Scientist: The target is a bacterial rubrerythrin diiron-binding domain-containing protein: MDIFQFAMQMEVDGEKYYRNLAKKAPHKGIANILNMLADDEMKHYNVFRELKSKTPEMLATQVLANAKNVFQKMKDESPDIKFDISDIELYKKAQEVEKESQDFYLEKSKEIKQQPQREMFLRIAEEEERHYFLLDHLIDFLSKPYTWLENAEFFHLDEY

The starting design is a 63-residue minibinder: MTPTEQKRREARQLKDRADRILEREKRAGGPISAEARDEVYRLDEKAFALEAEVLAEEAREAR

Computed backbone of the complex, before any changes:
């Protein structure tokens, strides 16, 4: 299996994981965020699918900005919101996988001779980092929704 | 056509079918449907499996 096929399989696994997690989500807003992550994974799949033979276009992810809006709306609609966190380890596992994917894409980019392919691996690795941060904030929101948005740290990564 | 060449052709045809699904969904403009997405994954996975068989067969013949 070449590196593009392996990357495609990682993205399929991630997409399916997020779709299944969204079905189990404790709130529609959380499901929406998880489906946005899944959509990003499918976007990456399609990029890797074509990258061996050509240089596809990729729109940058907006998941952090979009998730901010979803969290804000949920708190506005339900200020005393609380969640069943019995599945929290599934979110932490997704976060670990995002870090592993990021590390894989960064490492493989060093082995790629074609500059456009190498650059795309780096761009996707940066998007996996945004997924990692989103999951970190999502875990915090699920665990301690009362403290969300009183802390401005969520917006540091993408404020530019 | 040899059996190995037939597998390579089949793999290409499966990829072409997946391409057509993706183009249709792109022209439709909305989110890709779950059915279309799963079919693309299935077609690509099958094509990759055939390509792996072809490569293994070619490596054995070259020895």
């Amino acid at each position: 299996m070449d590196i593009f096929q392996f990357a495609m399989q990682m993205e399929v696994d991630g997409e399916k994981y997020y779709r299944n997690l969204a079905k189990k989500a404790p709130h529609k807003g959380i499901a929406n965020i998880l489906n946005m992550l899944a959509d990003d994974e499918m976007k990456h799949y399609n990029v890797f699918r074509e990258l061996k033979s050509k240089t596809p276009e990729m729109l940058a992810t907006q998941v952090l900005a979009n998730a901010k809006n979803v969290f804000q709306k949920m708190k506005d609609e339900s200020p005393d919101i609380k969640f069943d966190i019995s599945d929290i380890e599934l979110y932490k596992k997704a976060q670990e996988v995002e870090k592993e994917s990021q590390d894989f894409y960064l490492e493989k980019s060093k082995e790629i001779k074609q500059q456009p392919q190498r650059e795309m691996f780096l761009r996707i690795a940066e998007e996996e980092e945004r997924h990692y941060f989103l999951l970190d904030h999502l875990i915090d929101f699920l665990s301690k929704p009362y403290t969300w948005l009183e802390n401005a740290e969520f917006f540091h990564l993408d404020e530019y | 056509m040899t059996p190995t060449e037939q597998k390579r052709r089949e793999a290409r045809q499966l990829k072409d079918r997946a391409d057509r699904i993706l183009e249709r969904e792109k022209r439709a403009g909305g989110p890709i449907s779950a059915e279309a997405r799963d079919e693309v994954y299935r077609l690509d996975e099958k094509a990759f499996a055939l390509e792996a068989e072809v490569l293994a067969e070619e490596a054995r013949e070259a020895r």

Where do they meet?

Colleague: On a helical face of the target that includes Q5, M8, V12, E15, K16, M42, Y45 and R49. All structures and effects on binding here are computed, not measured.

Scientist: Binder L22, in helix 1, rests against target R49. What does L22Y do to affinity?

Colleague: It is predicted to change little, so the start remains the running best. The tyrosine reaches target M42 and N46, but binder K15 loses its backbone hydrogen bond to target R49, and binder R37 loses some packing. Gains and losses may cancel.

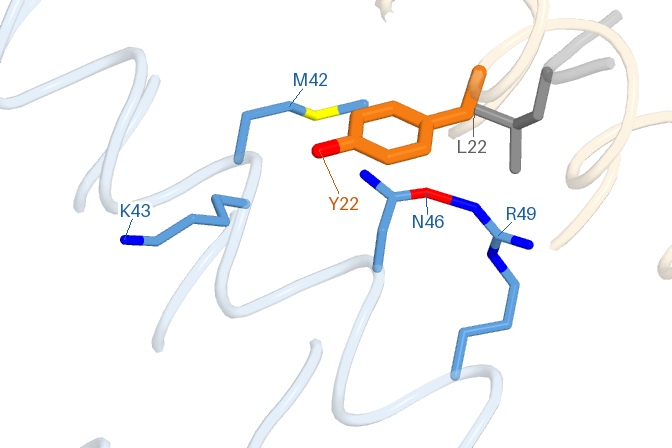
L22Y near target M42, K43, N46 and R49, with the old side chain gray, the new one orange and target residues blue. Only one of the repeated predictions is pictured each time, with dashes for its possible hydrogen bonds; only those that persist from model to model count as bonds in the text.

Scientist: Binder Y41, in helix 2, lies against target V12, E15, K16, M42 and Y45 and hydrogen-bonds to E15. Is Y41W a weaker or stronger partner?

Colleague: Weaker, the prediction suggests, with no reliable placement on the target. Tryptophan is bulkier and lacks the hydroxyl, so it probably fits this spot poorly.

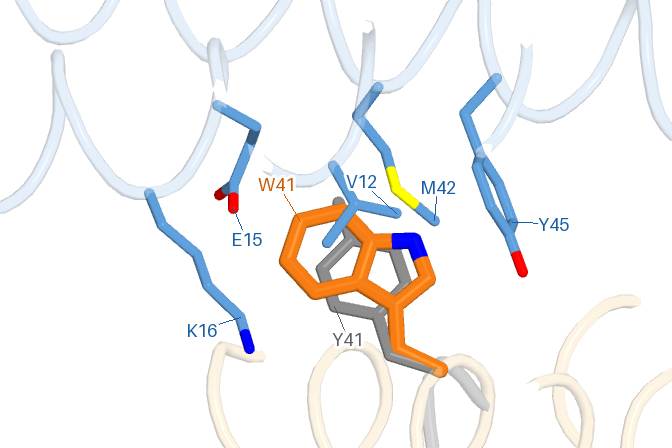
Y41W laid onto the earlier pose, beside target V12, E15, K16, M42 and Y45.

Scientist: Should Y41L+F48H bind worse than the running best? It changes that tyrosine and binder F48, which covers target Q5 and M8.

Colleague: Yes, far worse in the model, and its position is uncertain. Leucine cannot make the hydrogen bond, and histidine is more polar than phenylalanine. Either could be responsible.

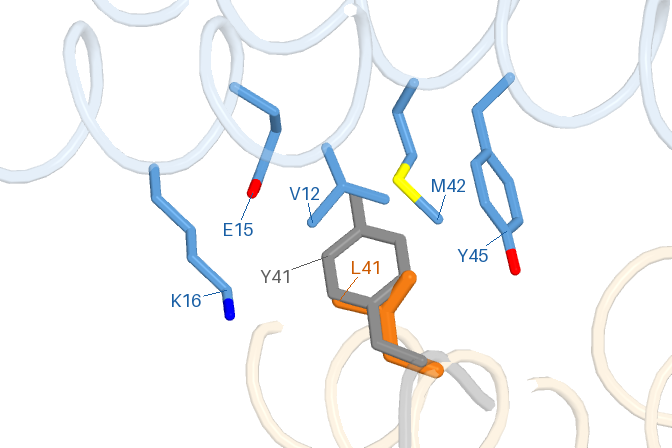
Y41L with target V12, E15, K16, M42 and Y45.

Scientist: Binder D19 forms a salt bridge with target R49, while binder V40 only grazes target Y45. Would D19S+V40I be a gain or a loss?

Colleague: A predicted gain, making it the running best. The serine hydrogen-bonds to target E50, and the longer isoleucine reaches target M42. Binder A18 now meets target R49 as binder K15 and L22 leave it. Removing a negative charge near target E50 may help, though this pair alone cannot assign credit.

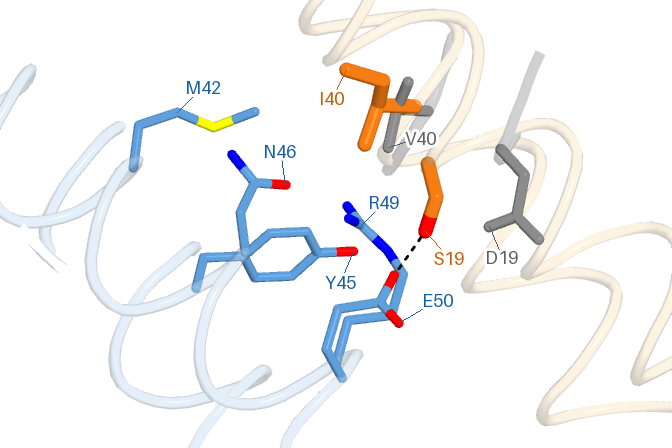
D19S+V40I among target M42, Y45, N46, R49 and E50.

Scientist: Binder A49, in helix 2, has no lasting contact with the target. What does A49R do to affinity?

Colleague: It leaves predicted affinity about the same and is not kept. The arginine finds no steady partner either.

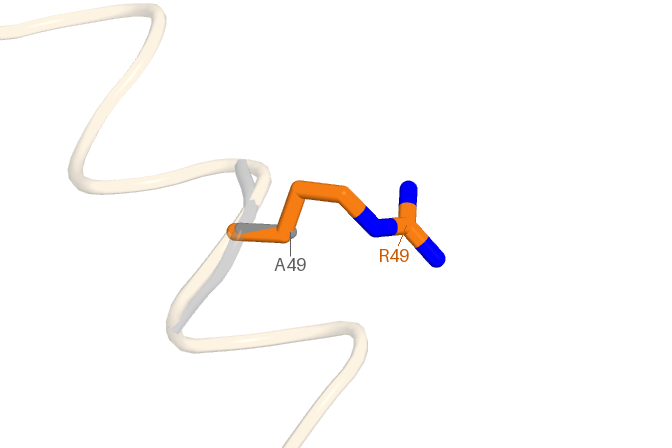
A49R, with no target residue close enough to draw.

Scientist: Binder D44 touches target M8, hydrogen-bonds to Y45 and forms a salt bridge with R49. Binder F48 still covers target Q5 and M8. Is D44Q+F48H weaker or stronger?

Colleague: Far weaker, by prediction, with no dependable pose. Neutral glutamine cannot form the salt bridge, but the histidine could also be the cause.

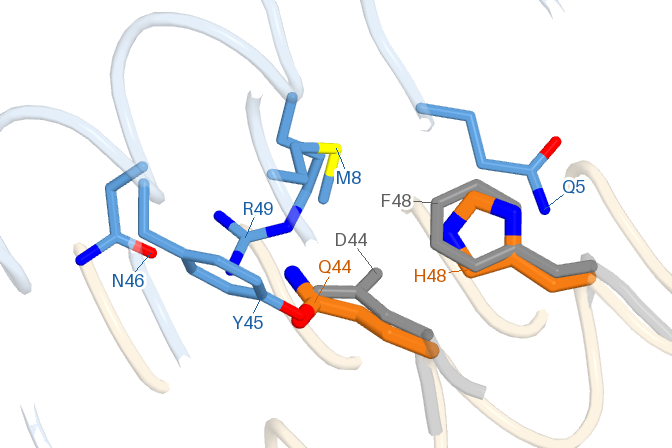
D44Q+F48H laid onto the earlier pose, near target Q5, M8, Y45 and R49.

Scientist: Binder R37, in helix 2, pairs with target E15 and touches M42 and the like-charged R19. Should R37Y+D44K, which also replaces the aspartate paired with target R49, bind worse?

Colleague: Yes, it is expected to be far worse, and the model cannot place it confidently. Both salt bridges become impossible, and the lysine would face the positive target R49, which probably adds repulsion.

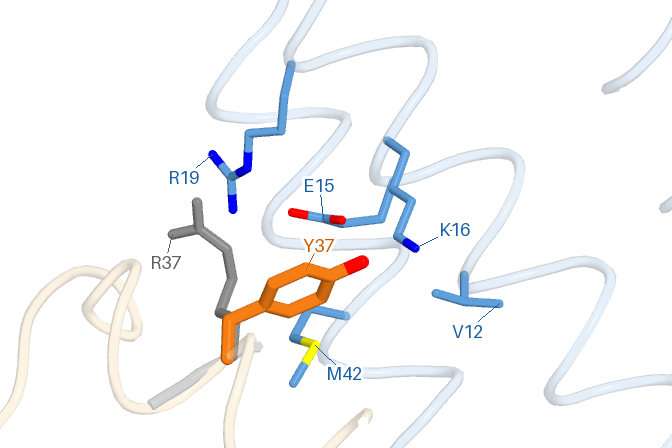
R37Y laid onto the earlier pose, near target E15, R19 and M42.

Scientist: Binder A52, further along helix 2, makes no steady target contact. Would A52I be a gain or a loss?

Colleague: A computed loss. The isoleucine makes no steady contact either, but binder F48, a turn away, shifts from target M8 to M1. The added bulk may nudge that ring out of place.

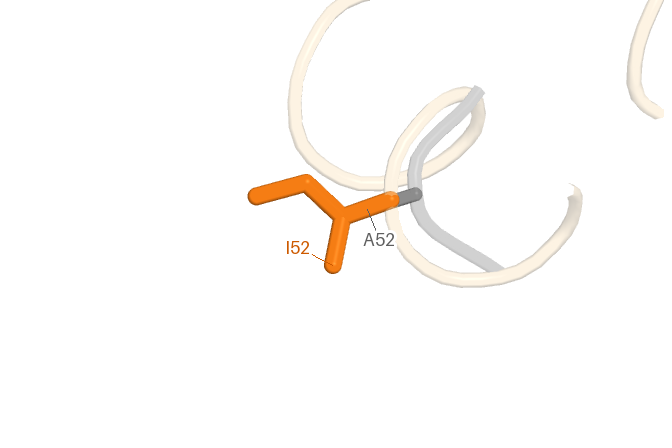
A52I, with no target residue within drawing range.

Scientist: Binder S19 hydrogen-bonds to target E50, and binder I40 sits against target M42. What does S19Q+I40E do to affinity?

Colleague: It sharply reduces predicted affinity. The binder docks differently, with the glutamine hydrogen-bonded to target Q9 and the glutamate paired with target K16. A charge probably suits the methionine surface badly, although the glutamine may share the blame.

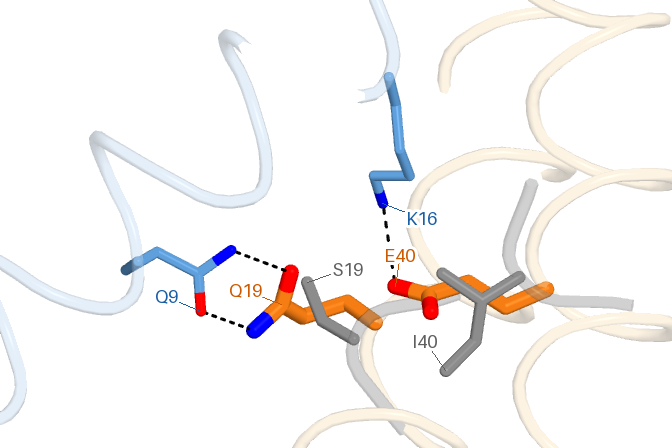
S19Q+I40E near target Q9 and K16, with the old binder laid onto the new pose.

Scientist: R37K keeps the positive charge that pairs with target E15. Is it a weaker or stronger partner?

Colleague: Far weaker, according to the model. The lysine still forms that salt bridge and touches target M42, so the contacts do not explain the size of the drop. Arginine's broad, flat tip may matter beyond its charge.

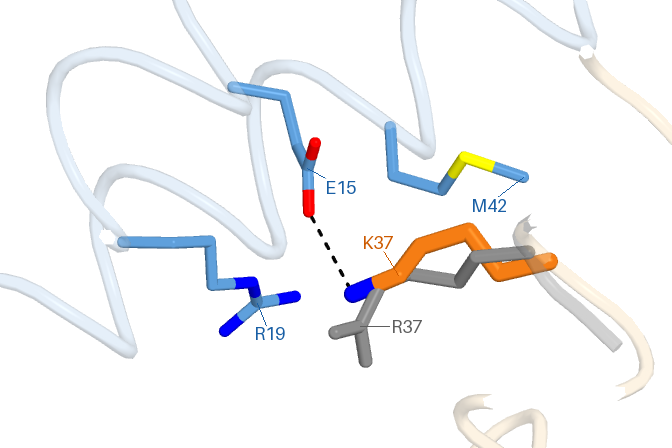
R37K with target E15, R19 and M42.

Scientist: I40V shortens the side chain on target M42, restoring the original valine. Should it bind worse?

Colleague: No, it should bind about the same, and I40 stays. The valine just brushes target Y45 and R49, while binder S19 switches from target E50 to R49, which binder K15 and L22 also regain. Since this variant is the start plus D19S, the serine probably supplied much of the earlier gain.

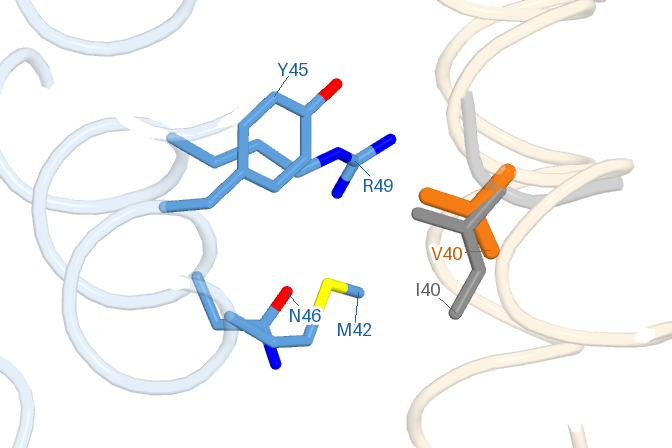
I40V near target M42, Y45, N46 and R49.

Scientist: In the running best, binder L22 touches target N46. Would L22Y be a gain or a loss here?

Colleague: A large predicted gain, and it becomes the running best. The ring spreads across target M42, K43 and N46, while binder K15 and S19 both pick up target R49. This substitution made little difference in the start, so S19, I40 or both apparently let the ring add surface without costing other contacts.

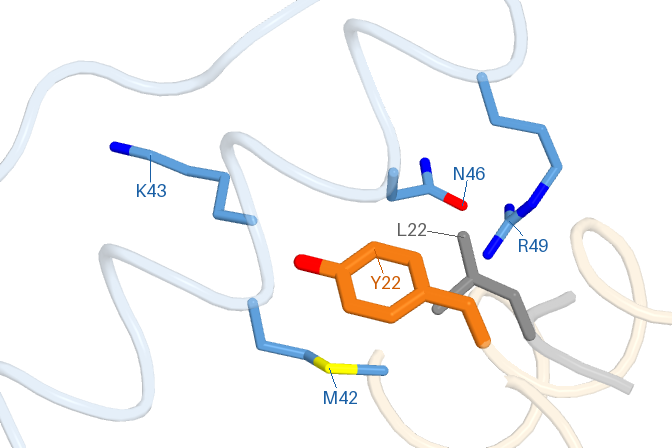
L22Y with target M42, K43, N46 and R49.

Scientist: Binder A18, in helix 1, sits against target R49, and binder I40 against target M42. What does A18M+I40M do to affinity?

Colleague: It greatly lowers predicted affinity and leaves the pose uncertain. The longer side chains may crowd a close fit, but their effects cannot be separated.

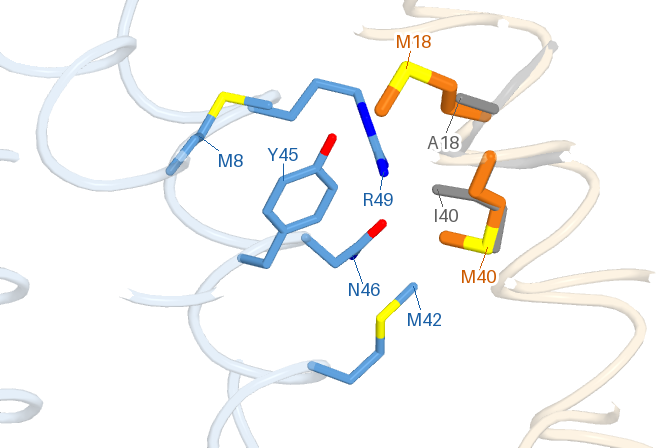
A18M+I40M laid onto the earlier pose, near target M42, Y45 and R49.

Scientist: I40Y+D44W puts rings at the binder positions that meet target M42 and target M8, Y45 and R49. Weaker or stronger?

Colleague: Much weaker, the model indicates, with no convincing pose. There may be too little room for the rings, and tryptophan cannot replace the salt bridge.

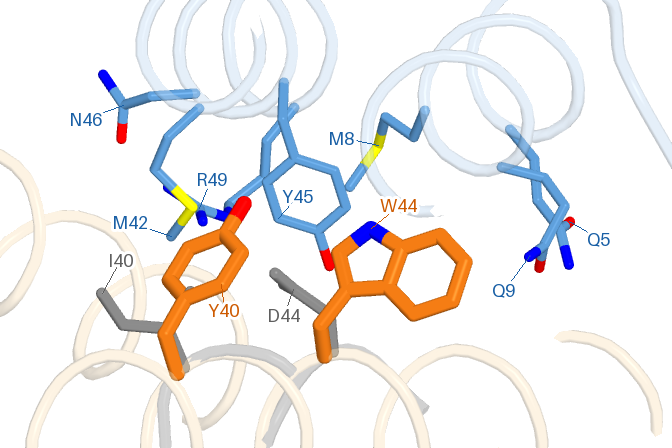
I40Y+D44W laid onto the earlier pose, near target M8, M42, Y45 and R49.

Scientist: Binder R8, in helix 1, has no consistent target contact. Should R8K bind worse?

Colleague: No, predicted binding is about the same, and it is not carried forward. The lysine also stays clear of the target, which probably explains why this swap is tolerated when R37K is not.

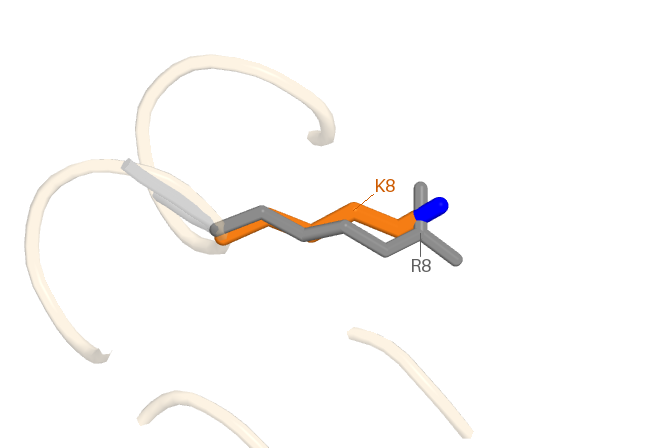
R8K, with no target residue near enough to show.

Scientist: Binder Y22 covers target M42, K43 and N46, and binder D44 holds target Y45 and R49. Would Y22S+D44E be a gain or a loss?

Colleague: A large predicted loss, without a trustworthy pose. Serine gives up the ring's surface, and glutamate keeps the charge but may reach too far. Either change could account for it.

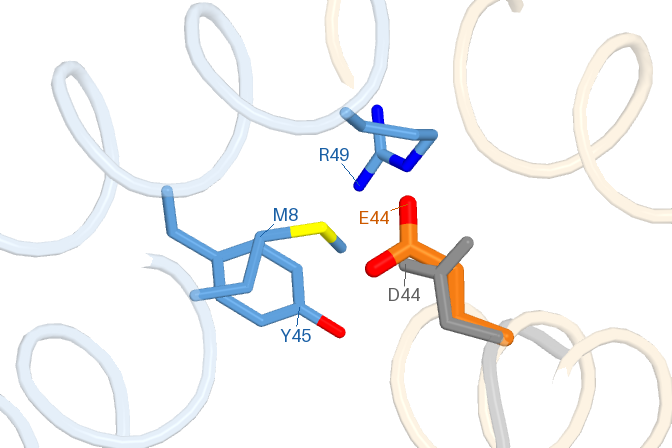
D44E laid onto the earlier pose, beside target M8, Y45 and R49.

Scientist: Which design comes out best overall?

Colleague: The one carrying D19S+L22Y+V40I, predicted to bind far better than the start, with a confidently modelled interface: MTPTEQKRREARQLKDRASRIYEREKRAGGPISAEARDEIYRLDEKAFALEAEVLAEEAREAR

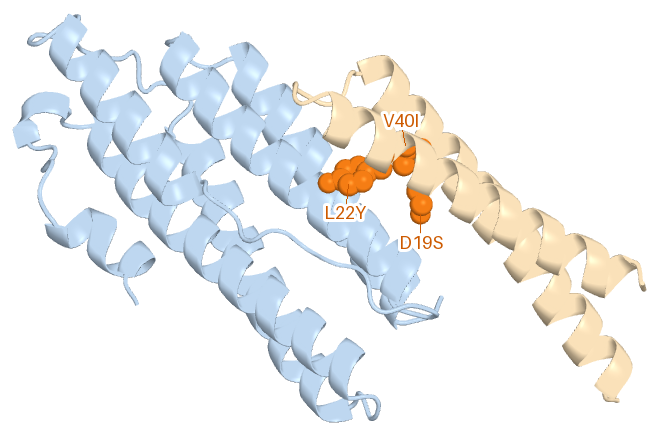
The final complex, with the target pale blue, the binder pale orange and side chains that differ from the start as orange spheres.

Scientist: So what does this target want from a binder?

Colleague: On binder helix 2, the predictions favor arginine at 37 for target E15, and tyrosine at 41 to lie between target V12, M42 and Y45 and hydrogen-bond to E15. Isoleucine or valine suits 40. They also favor aspartate at 44 for target Y45 and R49, and phenylalanine at 48 over target Q5 and M8, though those two were only changed alongside other substitutions.

On helix 1, they favor serine at 19 for target R49 and E50 and, with S19 and I40 present, tyrosine at 22 across target M42, K43 and N46. Alanine at 18 fits against target R49.

They argue against lysine at 37, tryptophan at 41 and isoleucine at 52, and more tentatively against bulk at 18, 40 or 44 and charge at 40. The substitutions at binder positions 8 and 49, off the interface, offer no predicted benefit.